# Side-chain edits in a nanobody against a KARI N-terminal Rossmann domain

The starting design was a 125-residue nanobody (VHH) set against a KARI N-terminal Rossmann domain-containing protein from Bacillales. Structures and changes in binding were both predicted computationally, with nothing measured in the lab. Residues are numbered sequentially along each chain, not by an antibody numbering scheme.

Target sequence: MYQAEQLHIPDYLHGKTIAILGYSDEGKEYAQLLREHQISVVIGLRPVDDVWAEAEGDGFDVRTLWEAVESASIIQVW

Starting nanobody sequence: QVQLQESGGGLVQPGGSLRLSCAASGLTSSNYVNGWFRQAPGKEREFVAMIPSIGDITDYADSVKGRFTISRDNGKNTVYLQMDSLKPEDTAVYYCAAIPLTEYGGLYIPEEKSWGQGTQVTVSS

Predicted complex (target, then binder):
Amino acid sequence: MYQAEQLHIPDYLHGKTIAILGYSDEGKEYAQLLREHQISVVIGLRPVDDVWAEAEGDGFDVRTLWEAVESASIIQVW
Amino acid sequence: QVQLQESGGGLVQPGGSLRLSCAASGLTSSNYVNGWFRQAPGKEREFVAMIPSIGDITDYADSVKGRFTISRDNGKNTVYLQMDSLKPEDTAVYYCAAIPLTEYGGLYIPEEKSWGQGTQVTVSS
């Protein structure tokens, strides 16, 4: 598991909105890294997904899958 | 560049069923996200259902869960919306949408969304 302050964020992500579809352990880590580097992140989930409340509790902007895709410049699936 | 054409709309009694089709042509990508939206007179266009080409997942608006089913025919580039147990409040113009996804190094870059011209669904006794 990476420490957020020790990872390089590619330059092309700055100024972009990144949608992360899913909220796996790897997805959480990457989302937190992006946020800590002040990159805009949205988490895309189905409303029935158990992890929706968890992602909101972690302070992320959580949207439905369609909304996340529409708001993003780049999409990652975890 | 992607062209979408809906079909299957019509007049149906409450409790009835319709199956909408969305045929796609001019596809520029092997990955995309498809959706169905609807717009009643005087209302904003609202989300109904979506199915991405990646993953085995679908999502629905709460108002249609359990009654509507979105599906895809991979061999024909056609997306369907099966609408069962129709109610007068389902009356709307139904639009299909597609967002092509360009894959680059494990990332997906969404392209410009395309809309069909719409098909009218009227649920009335």

Much of the starting interface surrounded the target's helical Trp66. The nanobody met it with Val33 from CDR1, Phe37 and Phe47 from the framework, Met50 from CDR2, and Ala97 and Ile99 from CDR3. Val33 and Ile99 also touched the target's Val69. In CDR2, Met50 and Ile57 lay against the target's Leu65, and Ile57 and Asp59 against its loop residue Arg46.

CDR3 also ran along a target strand. The nanobody's Tyr108 formed a backbone-to-backbone hydrogen bond with Ile75 and rested on Ile75 and Val77. Beside it, Leu107 contacted the target's Tyr12, Ile74 and Gln76, and Pro110 contacted Ser73 and Ile75. The nanobody's Lys113 formed a salt bridge with the target's Glu70.

Each variant carried one edit to the current lead, the best design up to that point, and was compared with it.

## 1. I109T

The CDR3 edit I109T ranked about level with the starting design, which remained the current lead. Ile109 had only grazed the target's Ser73, and threonine brushed Ser73 and Ile74, while the nanobody's Tyr108 lost contact with Val77. A side chain so lightly engaged could apparently become smaller and more polar at little cost.

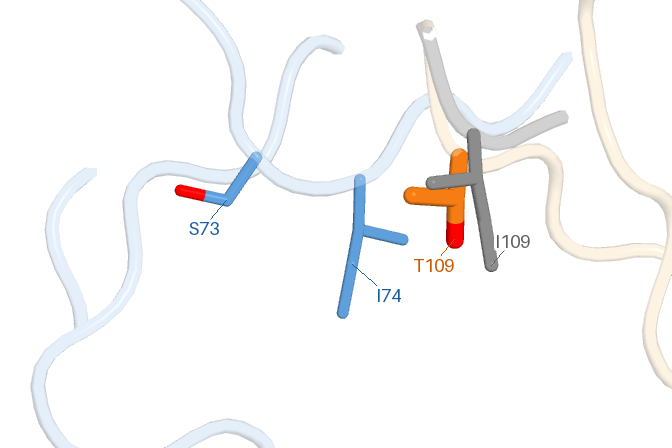
The I109T edit near target Ser73 and Ile74, with the old side chain in gray, the new one in orange and target residues in blue. Dashes in these pictures mark polar contacts in a single prediction; the text counts only contacts that most of the models share.

## 2. Y108V

Y108V, in CDR3, was expected to hurt binding and was not kept. Valine preserved the backbone hydrogen bond and the packing with the target's Ile75 but did not reach Val77. The nanobody's Val33 also came away from Val69, and its Leu107 from Gln76. Because the hydrogen bond survived, the cost probably lay in the side chain, with short, branched valine covering less of the strand than an aromatic ring.

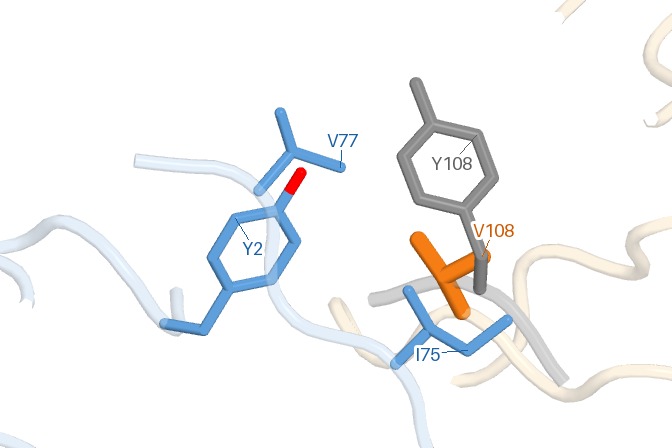
The Y108V edit with target Tyr2, Ile75 and Val77.

## 3. V33M

The predicted effect of V33M, in CDR1, was neutral, and the edit was set aside. Methionine lay against the target's Trp66 and Val69, as valine had. Elsewhere, the nanobody's Ile109 gained contact with Ile74 and its Ile57 lost contact with Leu65. The site seemed to accept a longer, flexible hydrophobic side chain without rewarding it.

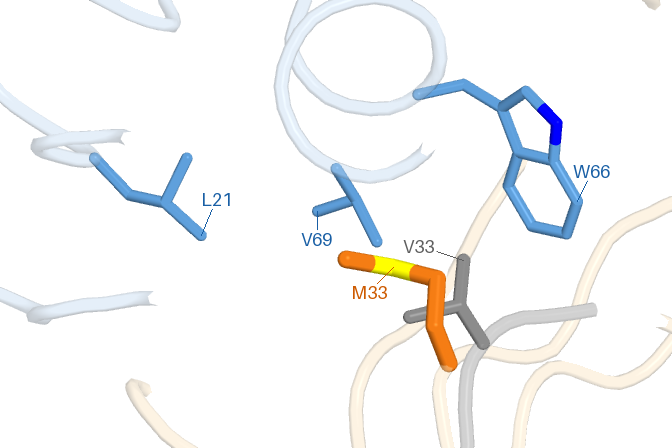
The V33M edit with target Leu21, Trp66 and Val69.

## 4. I54Q

I54Q, in CDR2, left the ranking essentially unchanged and was not carried forward. Ile54 had made only glancing contact with the target's Val77, and glutamine found no consistent partner. The nanobody's Val33 and Ile57 lost their contacts with Val69 and Leu65, respectively. Position 54 was probably too peripheral for the change in polarity to matter.

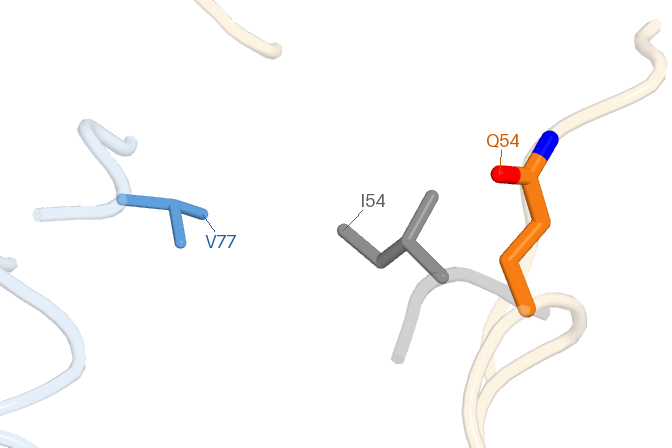
The I54Q edit with target Val77.

## 5. M50Y

M50Y, in CDR2, gave a better predicted binder, which became the current lead. Tyrosine had the same target partners as methionine, Leu65 and Trp66. The gains appeared elsewhere: the nanobody's Ile99 now reached Glu70, Ile109 reached Ile74, and Lys113 rested against Trp66, although Ile57 left Leu65. A broad, rigid ring may have fitted the leucine and tryptophan better than a flexible chain did, helping the rest of the nanobody settle against the helix.

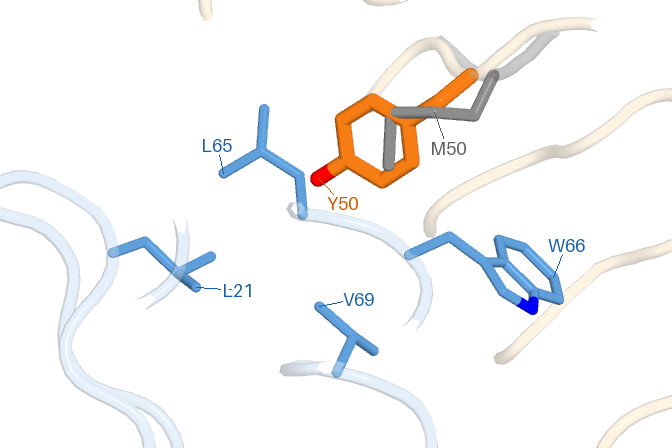
The M50Y edit with target Leu21, Leu65, Trp66 and Val69.

## 6. I57Q

The CDR2 variant I57Q ranked alongside the current lead and did not replace it. Isoleucine and glutamine both lay against the target's Arg46, and no other contact changed. Arginine offers an aliphatic stem as well as a charged tip, which may explain why hydrophobic and polar neighbors served equally well.

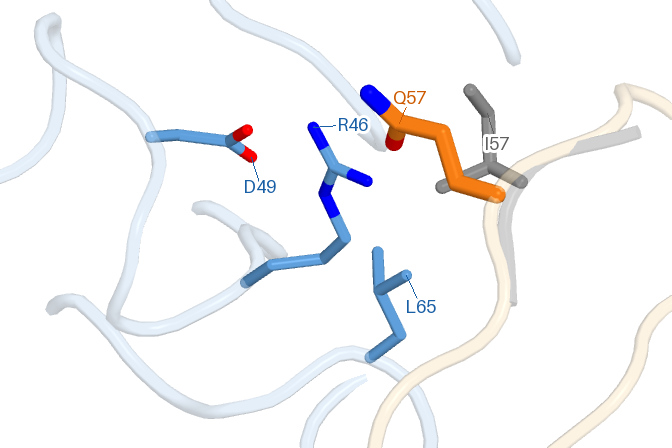
The I57Q edit with target Arg46, Asp49 and Leu65.

## 7. L101E

L101E, in CDR3, had a strongly negative predicted effect and was discarded. Leu101 had only skimmed the target's Val69 and Ile75, yet the variant could not be placed reliably on the target. Those light contacts alone did not explain so large a loss. Glutamate may have been unable to shed its water beside two nonpolar side chains, or leucine may have been supporting the shape of CDR3.

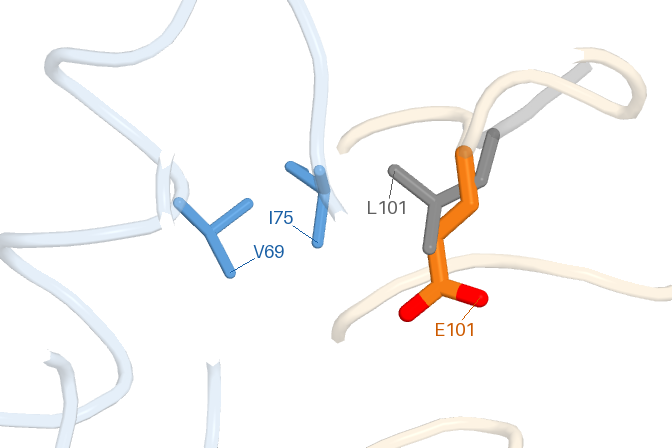
The L101E variant laid onto the earlier design's pose, with target Val69 and Ile75.

## 8. I99F

I99F, in CDR3, ranked lower, so isoleucine stayed. Phenylalanine touched the same target residues, Trp66, Val69 and Glu70, and the contacts therefore gave no direct reason for the decline. One possibility is that a larger, flat ring fitted this part of the helix less closely than compact, branched isoleucine.

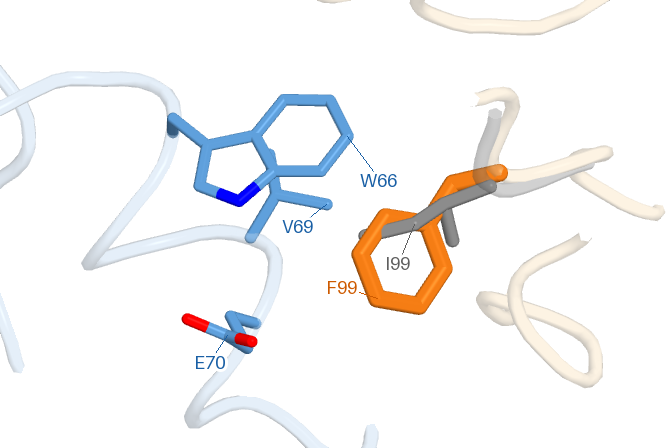
The I99F edit with target Trp66, Val69 and Glu70.

## 9. D59P

The CDR2 edit D59P produced a far poorer predicted binder and was dropped. Asp59 had rested against the target's Arg46, whereas the proline variant had no dependable binding pose. The edit removed a negative charge beside an arginine, although the two had not formed a clear salt bridge. Proline also restricts the backbone and lacks an amide hydrogen, so it may have distorted this part of the nanobody. This variant could not separate the two explanations.

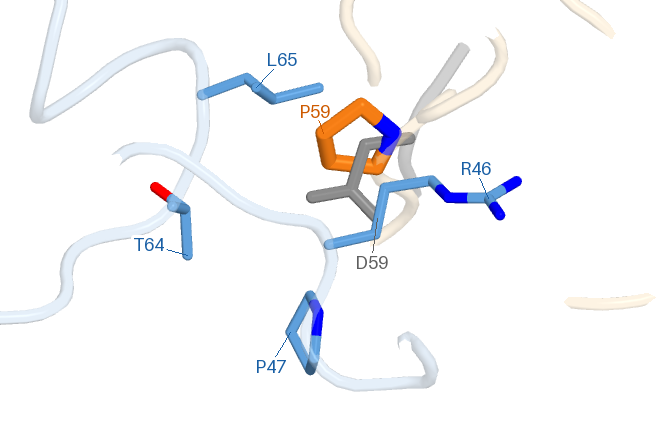
The D59P variant laid onto the earlier design's pose, with target Arg46, Pro47, Thr64 and Leu65.

## 10. Y108F

Y108F, in CDR3, was expected neither to help nor to hurt, and tyrosine was retained. Phenylalanine kept both the backbone hydrogen bond to the target's Ile75 and the packing against Val77. Taken with the poorer valine variant, this suggested that the ring was the useful part of Tyr108 and that its hydroxyl added little.

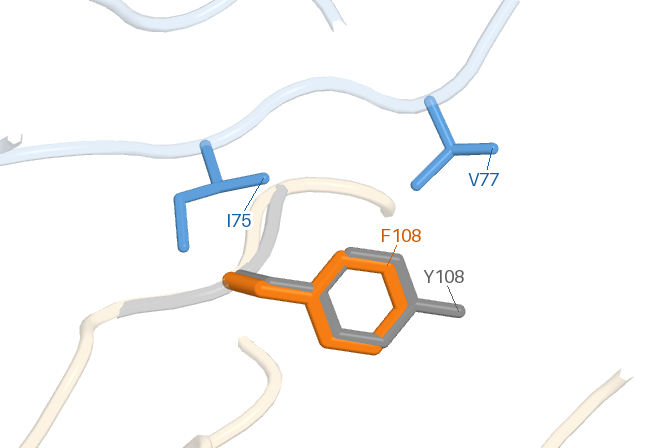
The Y108F edit with target Ile75 and Val77.

## 11. G35I

G35I, in CDR1, ranked far lower and was not adopted. Gly35 had been in marginal contact with the target's Trp66, and with isoleucine there the complex could no longer be modelled with confidence. Glycine's lack of a side chain probably left room for the tryptophan among the surrounding nanobody residues. A bulky, branched replacement would crowd that space despite being hydrophobic.

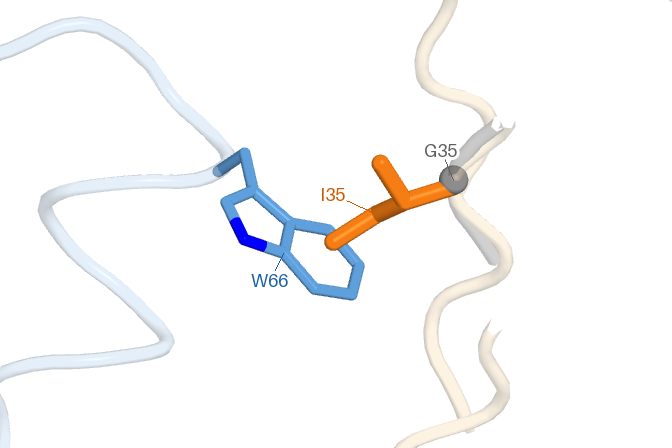
The G35I variant laid onto the earlier design's pose, with target Trp66.

## 12. Y108D

Y108D, in CDR3, was expected to hurt binding severely, and the current lead stood. Tyrosine had been hydrogen-bonded through its backbone to the target's Ile75 and had covered Val77, but the aspartate variant yielded no trustworthy placement. Aspartate removed the ring and brought a charge to a nonpolar stretch of strand. The series at this position was consistent with a preference for aromatic residues, with a small hydrophobic residue less suitable and a small acidic one much less so.

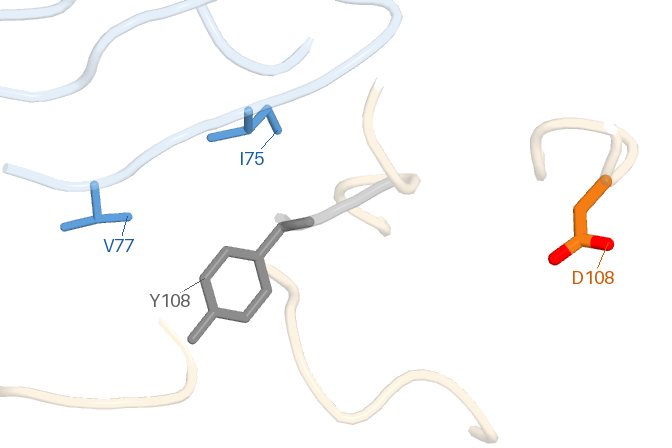
The Y108D variant laid onto the earlier design's pose, with target Ile75 and Val77.

## 13. P110V

The predicted effect of P110V, in CDR3, was positive, and this variant took over as the current lead. Proline had lain against the target's Ser73 and Ile75. Valine contacted Val69, Ala72, Ser73 and Ile74 and formed a backbone-to-backbone hydrogen bond with Ser73. Unlike proline, valine has an amide hydrogen to donate and favors an extended backbone, so it probably lengthened the pairing between CDR3 and the target strand.

Other nanobody residues also shifted. Ile54 now packed against the target's Val77, Leu101 against Ile75 and Tyr104 against Tyr12, while Ile109 lost contact with Ile74.

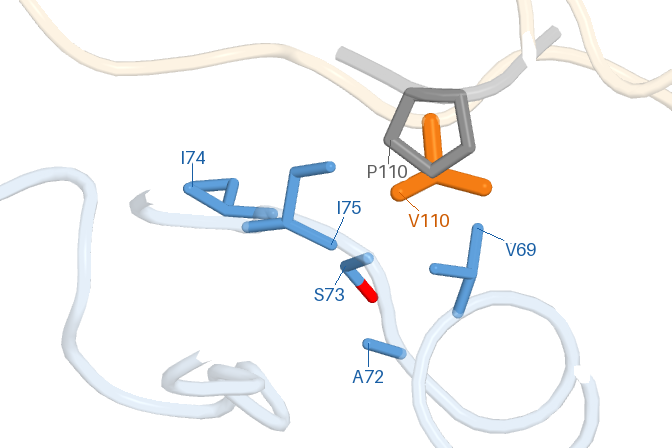
The P110V edit with target Val69, Ala72, Ser73, Ile74 and Ile75.

## 14. Y108F

Repeated in the design containing Val110, Y108F ranked about the same as the current lead and was not kept. Both tyrosine and phenylalanine rested on the target's Ile75 and made the backbone hydrogen bond to it. The hydroxyl appeared dispensable in this CDR3 arrangement too.

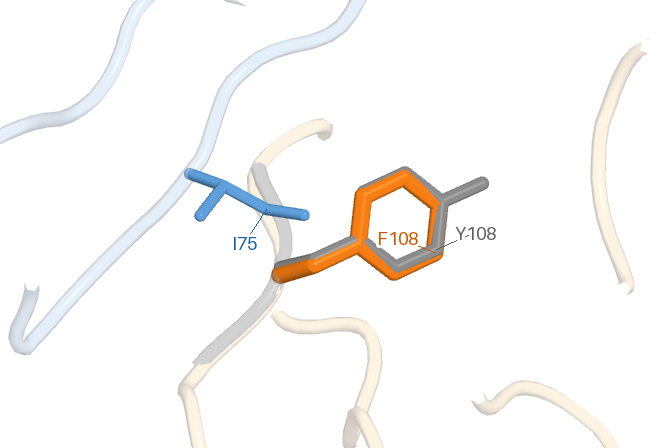
The Y108F edit with target Ile75.

## 15. T58S

T58S, in CDR2, had no appreciable predicted effect, and threonine remained. Both residues made only faint contact with the target's Arg46. The methyl group that distinguishes threonine from serine seemed to contribute little to the interface.

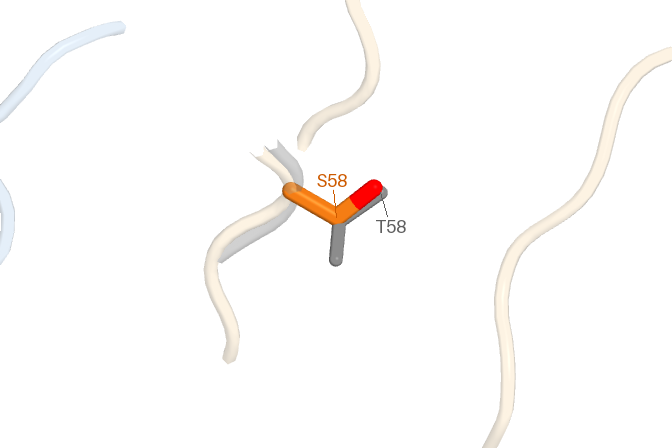
The T58S edit, with no target residue close enough to be drawn.

## 16. L107F

L107F, in CDR3, was expected to help binding and became the current lead. Phenylalanine kept leucine's contacts with the target's Tyr12, Ile74 and Gln76 and extended to Pro10, Leu13 and Tyr30. The nanobody's Tyr104 also gained a hydrogen bond to Tyr12 involving the backbone, and Ile109 regained contact with Ile74. The larger ring probably filled a mostly hydrophobic pocket between the target's strand and helices that leucine had only partly occupied.

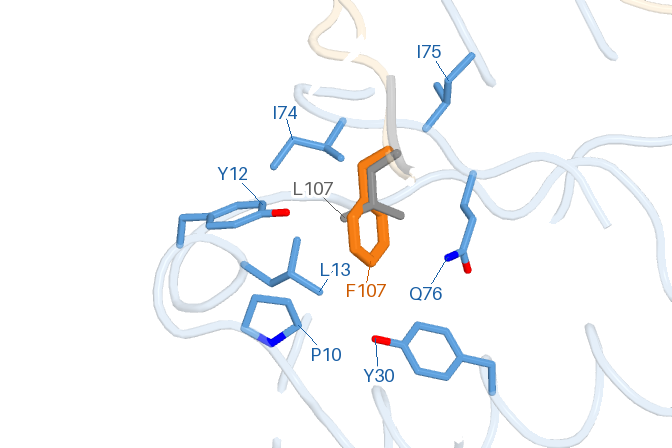
The L107F edit with target Pro10, Tyr12, Leu13, Tyr30, Ile74, Ile75 and Gln76.

## The final design

The best design overall combined M50Y, P110V and L107F. It was a far better predicted binder than the starting nanobody, and its interface was modelled with confidence.

Final nanobody sequence: QVQLQESGGGLVQPGGSLRLSCAASGLTSSNYVNGWFRQAPGKEREFVAYIPSIGDITDYADSVKGRFTISRDNGKNTVYLQMDSLKPEDTAVYYCAAIPLTEYGGFYIVEEKSWGQGTQVTVSS

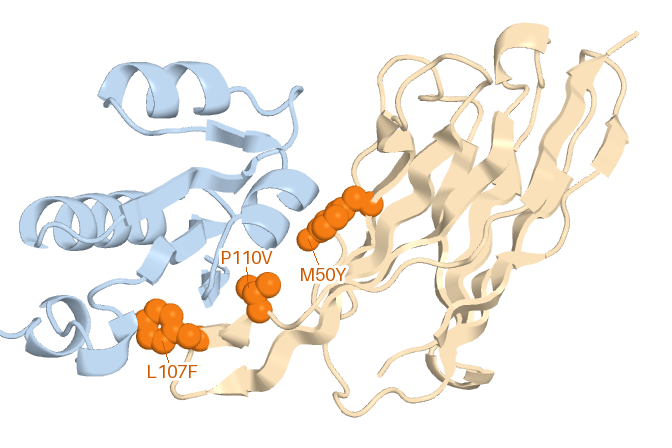
The whole final complex, with the target in pale blue, the nanobody in pale orange and side chains that differ from the start as orange spheres.

## What the predictions favor on this target

Around the target's Trp66, the predictions favored a close-fitting, largely hydrophobic cradle. The nanobody did best with tyrosine at 50, isoleucine rather than phenylalanine at 99, and glycine at 35 to leave room. Valine and methionine were comparable at 33. Phe37, Phe47 and Ala97 completed the cradle, and Lys113 touched Trp66 while pairing with the target's Glu70, but these positions were not varied.

Along the target's Ser73 to Val77, the predictions favored a CDR3 able to pair backbone to backbone while covering nonpolar surface. That meant valine rather than proline at 110, either aromatic residue tested at 108, and phenylalanine at 107 to reach the pocket around the target's Tyr12, Leu13 and Tyr30. Nanobody positions 54, 57, 58 and 109 tolerated the polar replacements tried, without benefit.

The predictions argued most strongly against acidic residues at 101 and 108, bulk at 35, and proline in place of Asp59 beside the target's Arg46. Light contact did not make a position safe to edit, and added size was favored only where the target appeared to have room for it.